The target is a DUF3052 domain-containing protein from an unclassified Azospirillum, possibly a single domain of it. Its site is a largely helical surface, where nonpolar side chains lie among charged groups and accessible backbone. The binder is an antibody Fv.

Target sequence: MPDTLPETLLLTPGTRARLIGLPKSLAPLFEPLPPGVHLNESGAEPAGWLMLFAKDRPALDAFATVAVSEVAYDGVLWIAHREDHLPADTVRQAMEPFGFDAVAAAPLTEAWMALRFRPKERVAPEI

Starting Fv: VH: QVQLKESGPGLVAPSQSLSITCTVSGFSLSSYIINWIRQPPGKGLEWLGMIFVNGRSFYNSALKSRLSITKDNSKSQVFLKMNSLQTDDTARYYCARLDYTEDYALYFAYWGQGTLVTVSA VL: DIQMTQTTSSLSASLGDRVTISCRASHDIYKQLNWYQQKPDGTLKLLIYYASTLQSGVPSRFSGSGSGTDYSLTISNLEQEDVATYFCQQHSPPTVTFGGGTKLEIK

This is the structural model for those sequences.
């Protein structure tokens, strides 16, 4: 059996999750959520799982600060992008000043891809 | 009512360390990024660094080796520490809250009044 | 790093005048440009964010414009309380950069 989208995206039950800049057309991808997932709760603690939807370079530049600030240090961070508007290498370059490396990719739709990022110090050396 | 207020030592000798506290009210420190900015007398504004919601800090690269920004969410306080002070570190030190819109325009809508720190023998 | 330049460091004008303060970025900043007013006592106040959006509570005689690398703040119908220093500011995440400031005085 292929993994469900939540499984592919490492969105586990009970997680505090945040979606930033989600296009309305993509909302069905995140319905239903895994049991006990608290989506977009404000205020309390950093999110264990966060996906930023970056439609263009200005949104990426602004949103990256918010995303890096609000994801937990040990949390899952995804940056979703459209390759024809915002190439993956541009996303990697924007995240480098924050000290993050891309470690995985996942398709969301035919048009949207997601890149997962981790702090460089948490990426295994070599390979 | 959103408020930020800096408190610091006023006068510090060269080679010593500076400690300044930004006390916030009217919002949760767990939900906002706080920045530190300074202004030497008669000069412009210089960004020092910021502390993220998750507690990570980022610094002005020219000052990074001397700066530490930390916070205590339960006390509503952000702390700036700067080591190895010199006379050109004399400035008014401000804390400011980073705000953003749904379109992720980033700006500082709320500032503290600033606290003057003089570095003099 | 992106550098922000306000070439006019001091400006003198009369009550009721229209003044324009310029700010230039070394690279395109995609309208991520803010304007702040600093009163003589050192207090800072946001006027304009995202190049042209007026902050709540700021008089409509303040306006901002620009794109790419070139931005400006315009004050129409200058009033005595507008005596201040004006700073532009941008984000080059994770860094923040201010212009050198423009001090406005009334003749």
């Amino acid at each position: 059996m292929p993994d469900t989208l939540p499984e592919t995206l490492l969105l586990t039950p009970g997680t505090r999750a945040r979606l930033i800049g989600l296009p309305k057309s993509l909302a069905p991808l995140f319905e239903p959520l895994p049991p006990g997932v608290h989506l977009n709760e404000s205020g309390a603690e950093p999110a264990g799982w966060l996906m930023l939807f970056a439609k263009d370079r200005p949104a990426l530049d602004a949103f990256a600060t918010v995303a890096v600030s609000e994801v937990a240090y040990d949390g899952v961070l995804w940056i979703a992008h459209r390759e024809d508007h915002l190439p993956a290498d541009t996303v990697r370059q924007a995240m480098e000043p924050f000290g993050f490396d891309a470690v995985a990719a996942a398709p969301l739709t035919e048009a949207w891809m997601a890149l997962r990022f981790r702090p460089k110090e948490r990426v295994a050396p070599e390979i | 009512q959103v408020q930020l207020k800096e408190s610091g030592p006023g006068l510090v000798a060269p080679s010593q360390s500076l400690s300044i506290t930004c006390t916030v009210s009217g919002f949760s420190l767990s939900s906002y990024i706080i920045n530190w900015i300074r202004q030497p007398p008669g000069k412009g504004l210089e960004w020092l660094g910021m502390i993220f919601v998750n507690g990570r800090s980022f610094y002005n690269s020219a000052l990074k080796s001397r700066l530490s920004i930390t916070k205590d969410n339960s006390k509503s306080q952000v702390f700036l520490k700067m080591n190895s002070l010199q006379t050109d570190d004399t400035a008014r030190y401000y804390c400011a809250r980073l705000d953003y819109t749904e379109d992720y325009a980033l700006y500082f809508a709320y500032w503290g009044q600033g606290t003057l720190v003089t570095v003099s023998a | 790093d992106i550098q922000m330049t306000q070439t006019t460091s001091s400006l003198s004008a009369s009550l009721g005048d229209r003044v324009t303060i310029s700010c230039r970025a070394s690279h395109d900043i995609y309208k991520q440009l803010n304007w702040y007013q600093q009163k003589p006592d050192g207090t800072l106040k946001l006027l304009i964010y995202y190049a042209s959006t007026l902050q709540s509570g700021v008089p409509s005689r303040f306006s901002g414009s620009g794109s790419g690398t070139d931005y400006s703040l315009t004050i129409s119908n200058l009033e005595q309380e507008d005596v201040a220093t004006y700073f532009c500011q941008q984000h080059s995440p994770p860094t923040v950069t201010f212009g050198g400031g423009t001090k406005l005085e009334i003749k």

Numbering is sequential along each chain. All structures and effects on binding are computed, not measured. Each mutant is compared with the baseline, the best design up to that point.

## Mutant 1: heavy-chain Arg56

Asparagine stands in place of heavy-chain Arg56, which hydrogen-bonds to the backbone of target Phe98 and rests against Phe100. After this substitution, predicted affinity is about the same, and the baseline stays. Asn56 only grazes target Tyr73, so the arginine's contacts appear dispensable.

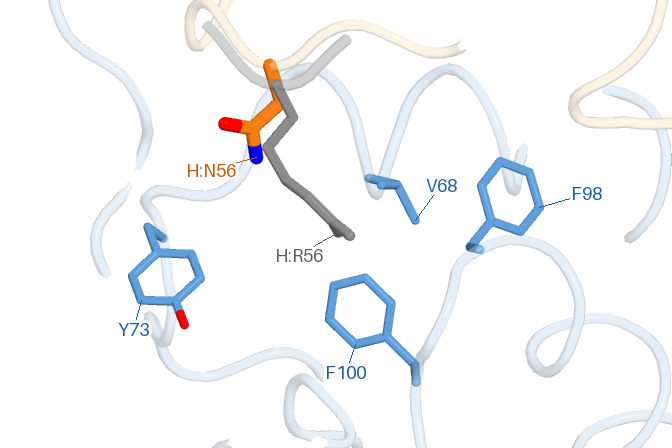
Asparagine (orange) in place of heavy-chain Arg56 (gray), with target Val68, Tyr73, Phe98 and Phe100 (blue). In every panel, a dashed line is a polar contact in that particular model; the text goes by what most predictions agree on, which may be fewer bonds.

## Mutant 2: heavy-chain Phe58 and light-chain Gln32

Tyrosine replaces heavy-chain Phe58, which lies against target Phe98, and leucine replaces light-chain Gln32, which brushes target Pro58 and Ala62. According to the prediction, the pair makes the binder better at holding the target, and both enter the baseline.

Tyr58 keeps the packing and adds a hydrogen bond to the backbone of target Phe98, while Leu32 settles against target Ala62. Heavy-chain Arg56 gains a salt bridge to target Glu121, and heavy-chain Val53 loses contact with target Glu70. The added hydroxyl, the nonpolar fit of leucine, or both may be responsible.

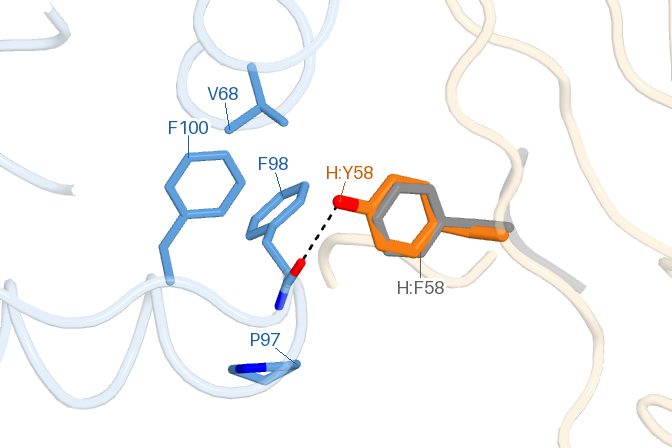
Tyrosine in place of heavy-chain Phe58, with target Val68, Pro97, Phe98 and Phe100.

## Mutant 3: heavy-chain Phe108

Leucine takes the place of heavy-chain Phe108, which has no persistent target contact. The computed consequence is that binding holds, leaving the baseline unchanged. Leucine does not engage the target either, which probably explains the indifference.

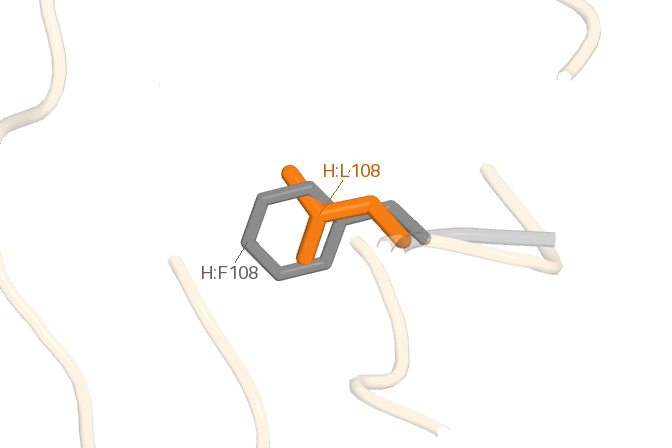
Leucine in place of heavy-chain Phe108, with no target residue close enough to draw.

## Mutant 4: heavy-chain Ala105

This mutant has glycine in place of heavy-chain Ala105, a CDR-H3 residue without a stable target contact. The prediction reads as a gain in affinity, and Gly105 joins the baseline. Glycine makes no stable contact either, and neighbouring Tyr104 loses its packing against target Lys55. The contacts do not explain the gain; glycine's backbone freedom may let the loop sit more comfortably.

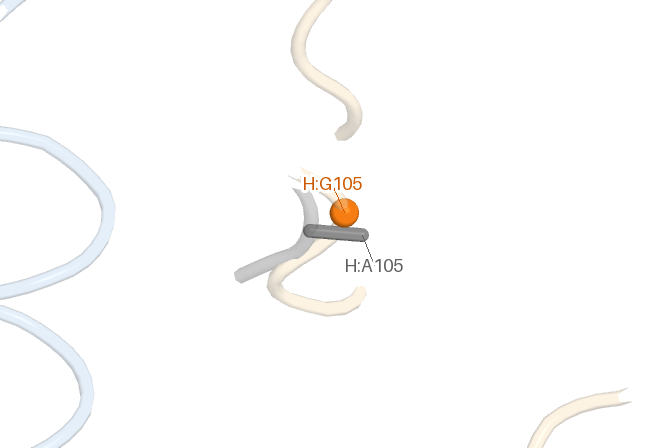
Glycine in place of heavy-chain Ala105, with no target residue within drawing range.

## Mutant 5: light-chain Tyr50

Histidine replaces light-chain Tyr50, which leans on target Pro58. Relative to the baseline, this does essentially nothing to modelled binding, and tyrosine stays. His50 has no lasting target contact, suggesting that the lost packing contributes little.

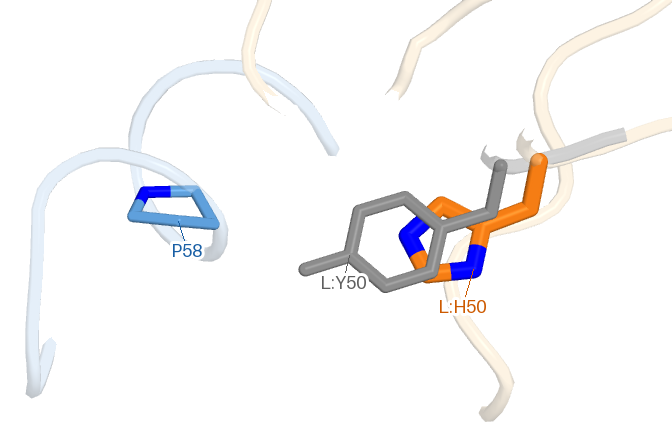
Histidine in place of light-chain Tyr50, with target Pro58.

## Mutant 6: heavy-chain Tyr100

Proline stands in place of heavy-chain Tyr100, which hydrogen-bonds to target Arg18 and lies against Phe63 and Val66. The substitution is about neutral for predicted affinity and is not kept. Pro100 retains only the contact with target Val66, so neither the aromatic ring nor its hydroxyl seems essential.

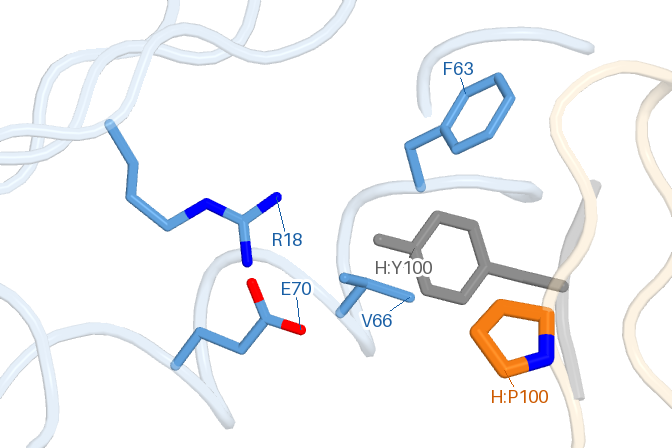
Proline in place of heavy-chain Tyr100, with target Arg18, Phe63, Val66 and Glu70.

## Mutant 7: heavy-chain Tyr104

Methionine replaces heavy-chain Tyr104, which covers target Pro58, Ala59, Ala62 and Phe63. After the exchange, computed affinity is much the same, and the baseline stands. Met104 covers the same residues, suggesting that a long, flexible nonpolar side chain serves this patch as well as a ring.

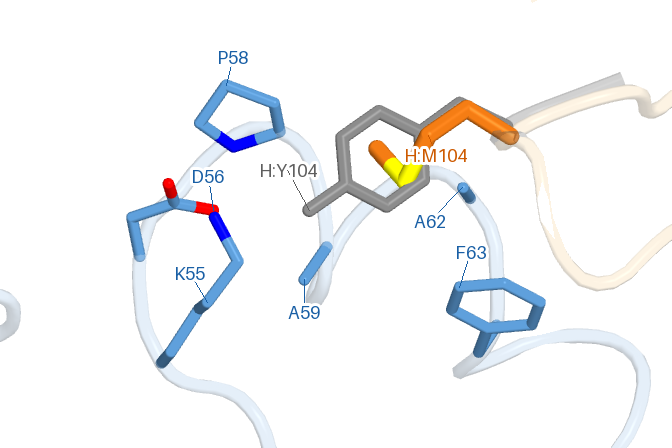
Methionine in place of heavy-chain Tyr104, with target residues including Pro58, Ala59, Ala62 and Phe63.

## Mutant 8: heavy-chain Arg56

Valine takes the place of heavy-chain Arg56, which now bonds to both Glu121 and the Phe98 backbone of the target. By the prediction, the binder is no better or worse at holding the target, and arginine remains. Val56 merely skims target Tyr73, and heavy-chain Asn54 loses a hydrogen bond to the backbone of target Ser69. Arginine's polar bonds may do little more than repay the cost of shedding water.

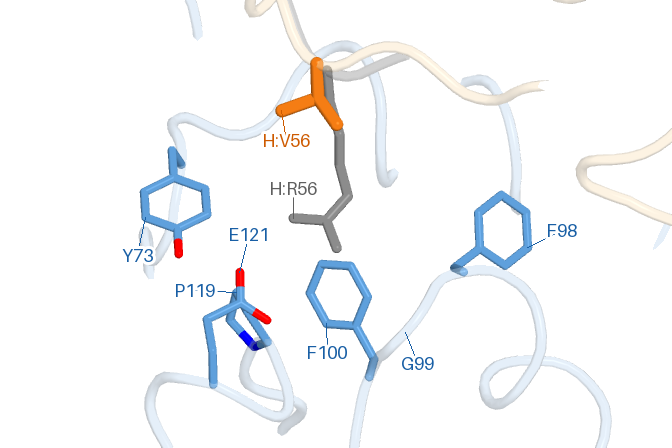
Valine in place of heavy-chain Arg56, with target residues including Tyr73, Phe98 and Glu121.

## Mutant 9: heavy-chain Tyr100 and Glu102

In the heavy chain, arginine replaces Tyr100, which contacts target Arg18, Phe63 and Val66, and isoleucine replaces Glu102, which grazes target Phe63. The predicted consequence is that binding holds; neither is kept. Arg100 rests on target Val66 and forms a salt bridge with Glu70, while the binder's Ile102 remains marginal. One polar interaction may offset another, although proline's tolerance at position 100 suggests that neither is needed.

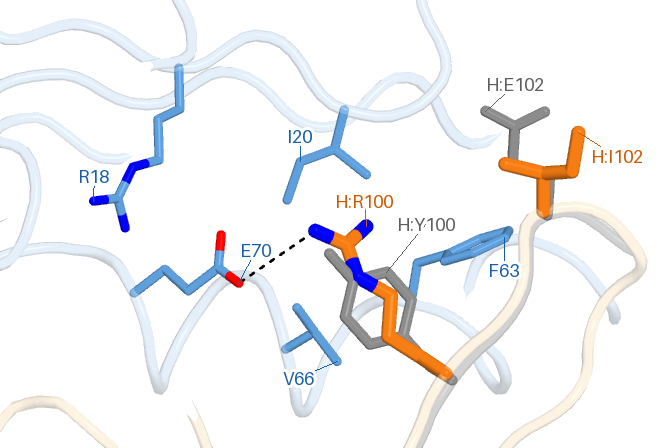
Arginine and isoleucine in place of heavy-chain Tyr100 and Glu102, with target residues including Arg18, Phe63, Val66 and Glu70.

## Mutant 10: heavy-chain Val53 and light-chain Pro93

Proline replaces heavy-chain Val53, whose backbone hydrogen-bonds to target Ser69, and aspartate replaces light-chain Pro93, which sits against target Asp61 and Phe98. The prediction points to a loss in affinity, and the baseline stays.

Pro53, lacking an amide hydrogen, touches target Ser69 without that bond, and heavy-chain Asn54 loses hydrogen bonds to the target backbone at Val68 and Ser69. Asp93 makes no steady contact, perhaps repelled by target Asp61. Heavy-chain Tyr58 newly meets target Pro97 and light-chain Ser92 bonds to target Asp61, apparently without compensating. Either substitution could account for the loss.

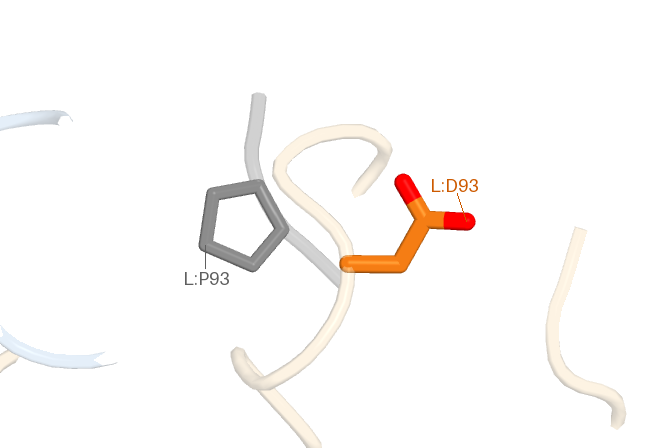
Aspartate in place of light-chain Pro93, with the old binder superimposed on the new pose and no target residue near enough to draw.

## Mutant 11: light-chain Pro94

Serine stands in place of light-chain Pro94, which abuts target Pro97 and Phe98. This does essentially nothing to predicted binding and is not carried forward. Ser94 keeps both contacts, so a small side chain may suffice. Elsewhere, light-chain Leu32 and Pro93 reach target Pro58 and Ala94 respectively, and heavy-chain Tyr104 trades contact with target Ala62 for a hydrogen bond to Asp56.

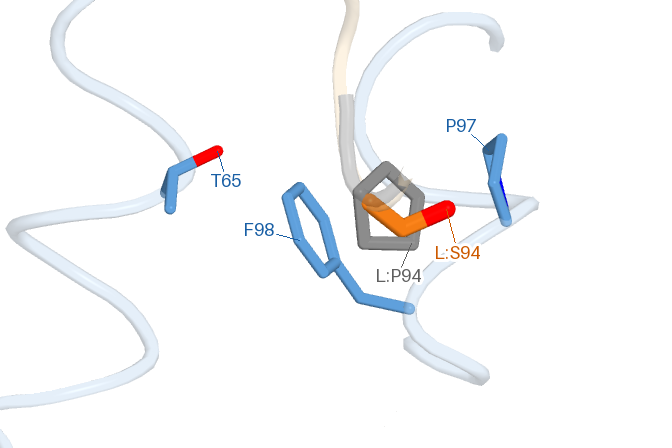
Serine in place of light-chain Pro94, with target Thr65, Pro97 and Phe98.

## Mutant 12: heavy-chain Ser31 and Tyr104

In the heavy chain, arginine replaces Ser31, which brushes target Gly43, and isoleucine replaces Tyr104, which covers target Pro58, Ala59, Ala62 and Phe63. The substitutions reduce predicted affinity and are dropped. Arg31 only skims target Ser42 and Gly43, while Ile104 retains just a glancing contact with target Phe63. Branched isoleucine probably lacks the reach of tyrosine or methionine, though a cost from arginine cannot be excluded.

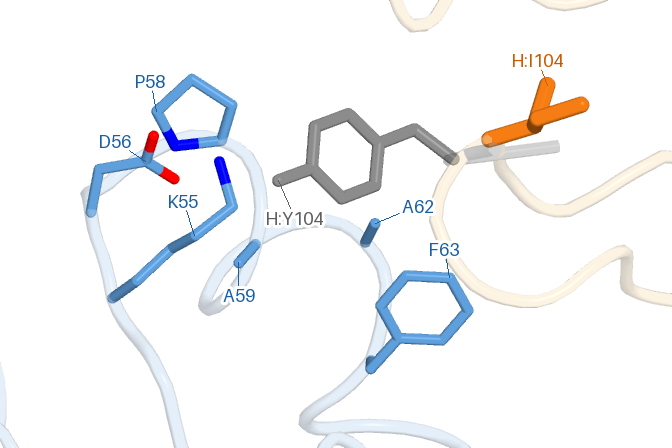
Isoleucine in place of heavy-chain Tyr104, with target residues including Pro58, Ala59, Ala62 and Phe63.

## Mutant 13: heavy-chain Leu98 and light-chain Tyr30

Proline replaces heavy-chain Leu98, which grazes target Thr65. Leucine replaces light-chain Tyr30, which lies against target Arg57 and Pro58 and hydrogen-bonds to the former. After these substitutions, predicted affinity is far lower, and neither is kept.

Pro98 has no stable target contact, and Leu30 keeps the packing without the hydrogen bond. Heavy-chain Tyr100 loses its bond to target Arg18 and heavy-chain Tyr104 leaves target Phe63, while heavy-chain Leu106 and light-chain His91 engage target Thr65. Proline may distort the base of CDR-H3, but its effect is not isolated.

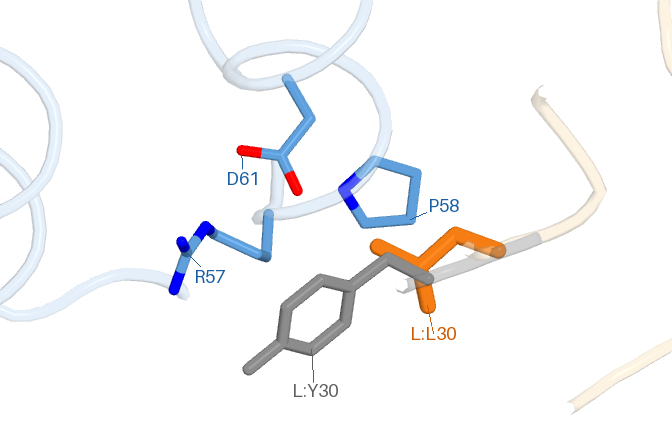
Leucine in place of light-chain Tyr30, with target Arg57, Pro58 and Asp61.

## Mutant 14: light-chain Tyr30

Alanine stands in place of light-chain Tyr30, the partner of target Arg57 and Pro58. The prediction suggests no real difference in affinity, and the baseline remains. Ala30 only brushes target Asp61, so the tyrosine's contacts seem expendable. This casts further suspicion on proline in the preceding mutant, although leucine could carry its own penalty.

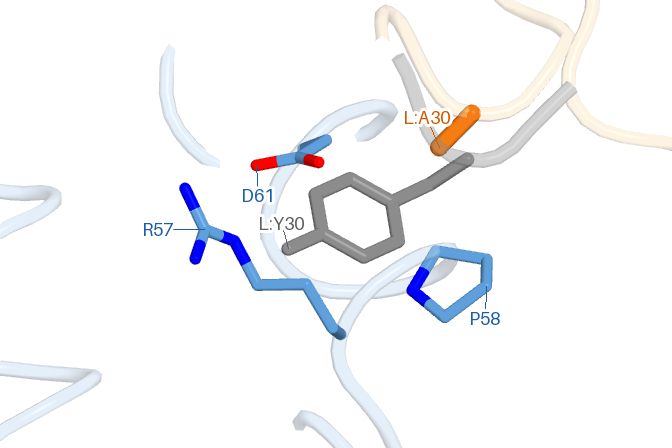
Alanine in place of light-chain Tyr30, with target Arg57, Pro58 and Asp61.

## What the target favors

The best design carries heavy-chain Tyr58 and Gly105 with light-chain Leu32. Its interface is confidently modelled, and its predicted binding is far better than that of the starting Fv.

Final Fv: VH: QVQLKESGPGLVAPSQSLSITCTVSGFSLSSYIINWIRQPPGKGLEWLGMIFVNGRSYYNSALKSRLSITKDNSKSQVFLKMNSLQTDDTARYYCARLDYTEDYGLYFAYWGQGTLVTVSA VL: DIQMTQTTSSLSASLGDRVTISCRASHDIYKLLNWYQQKPDGTLKLLIYYASTLQSGVPSRFSGSGSGTDYSLTISNLEQEDVATYFCQQHSPPTVTFGGGTKLEIK

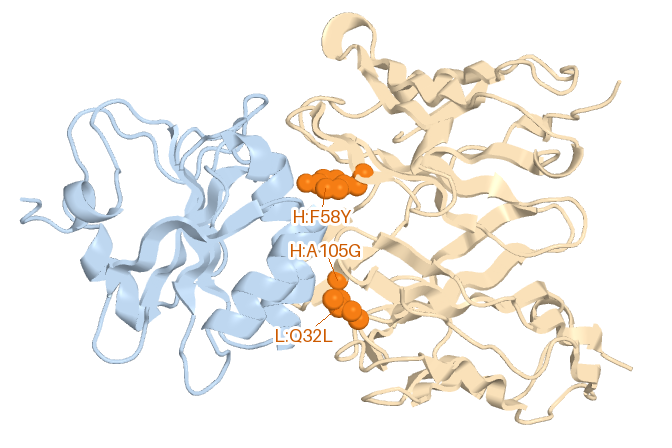
The final complex, with the target pale blue, the binder pale orange and the substituted side chains as orange spheres.

The predictions favor an intact CDR-H2, with heavy-chain Phe52 against target Thr65, Val68, Ser69 and Phe98, and heavy-chain Val53 and Asn54 hydrogen-bonding around target Ser69. They favor heavy-chain tyrosine 58 at target Phe98 together with light-chain leucine 32 at target Ala62. In CDR-H3, they prefer glycine at 105 and accept tyrosine or methionine at 104, both long enough to cover the nonpolar patch.

Heavy-chain positions 56, 100 and 108 and light-chain positions 30, 50 and 94 can change without predicted gain or loss. The substitutions to avoid, each inferred from a double mutant, are proline at heavy-chain 53 or 98, isoleucine at heavy-chain 104, and aspartate at light-chain 93.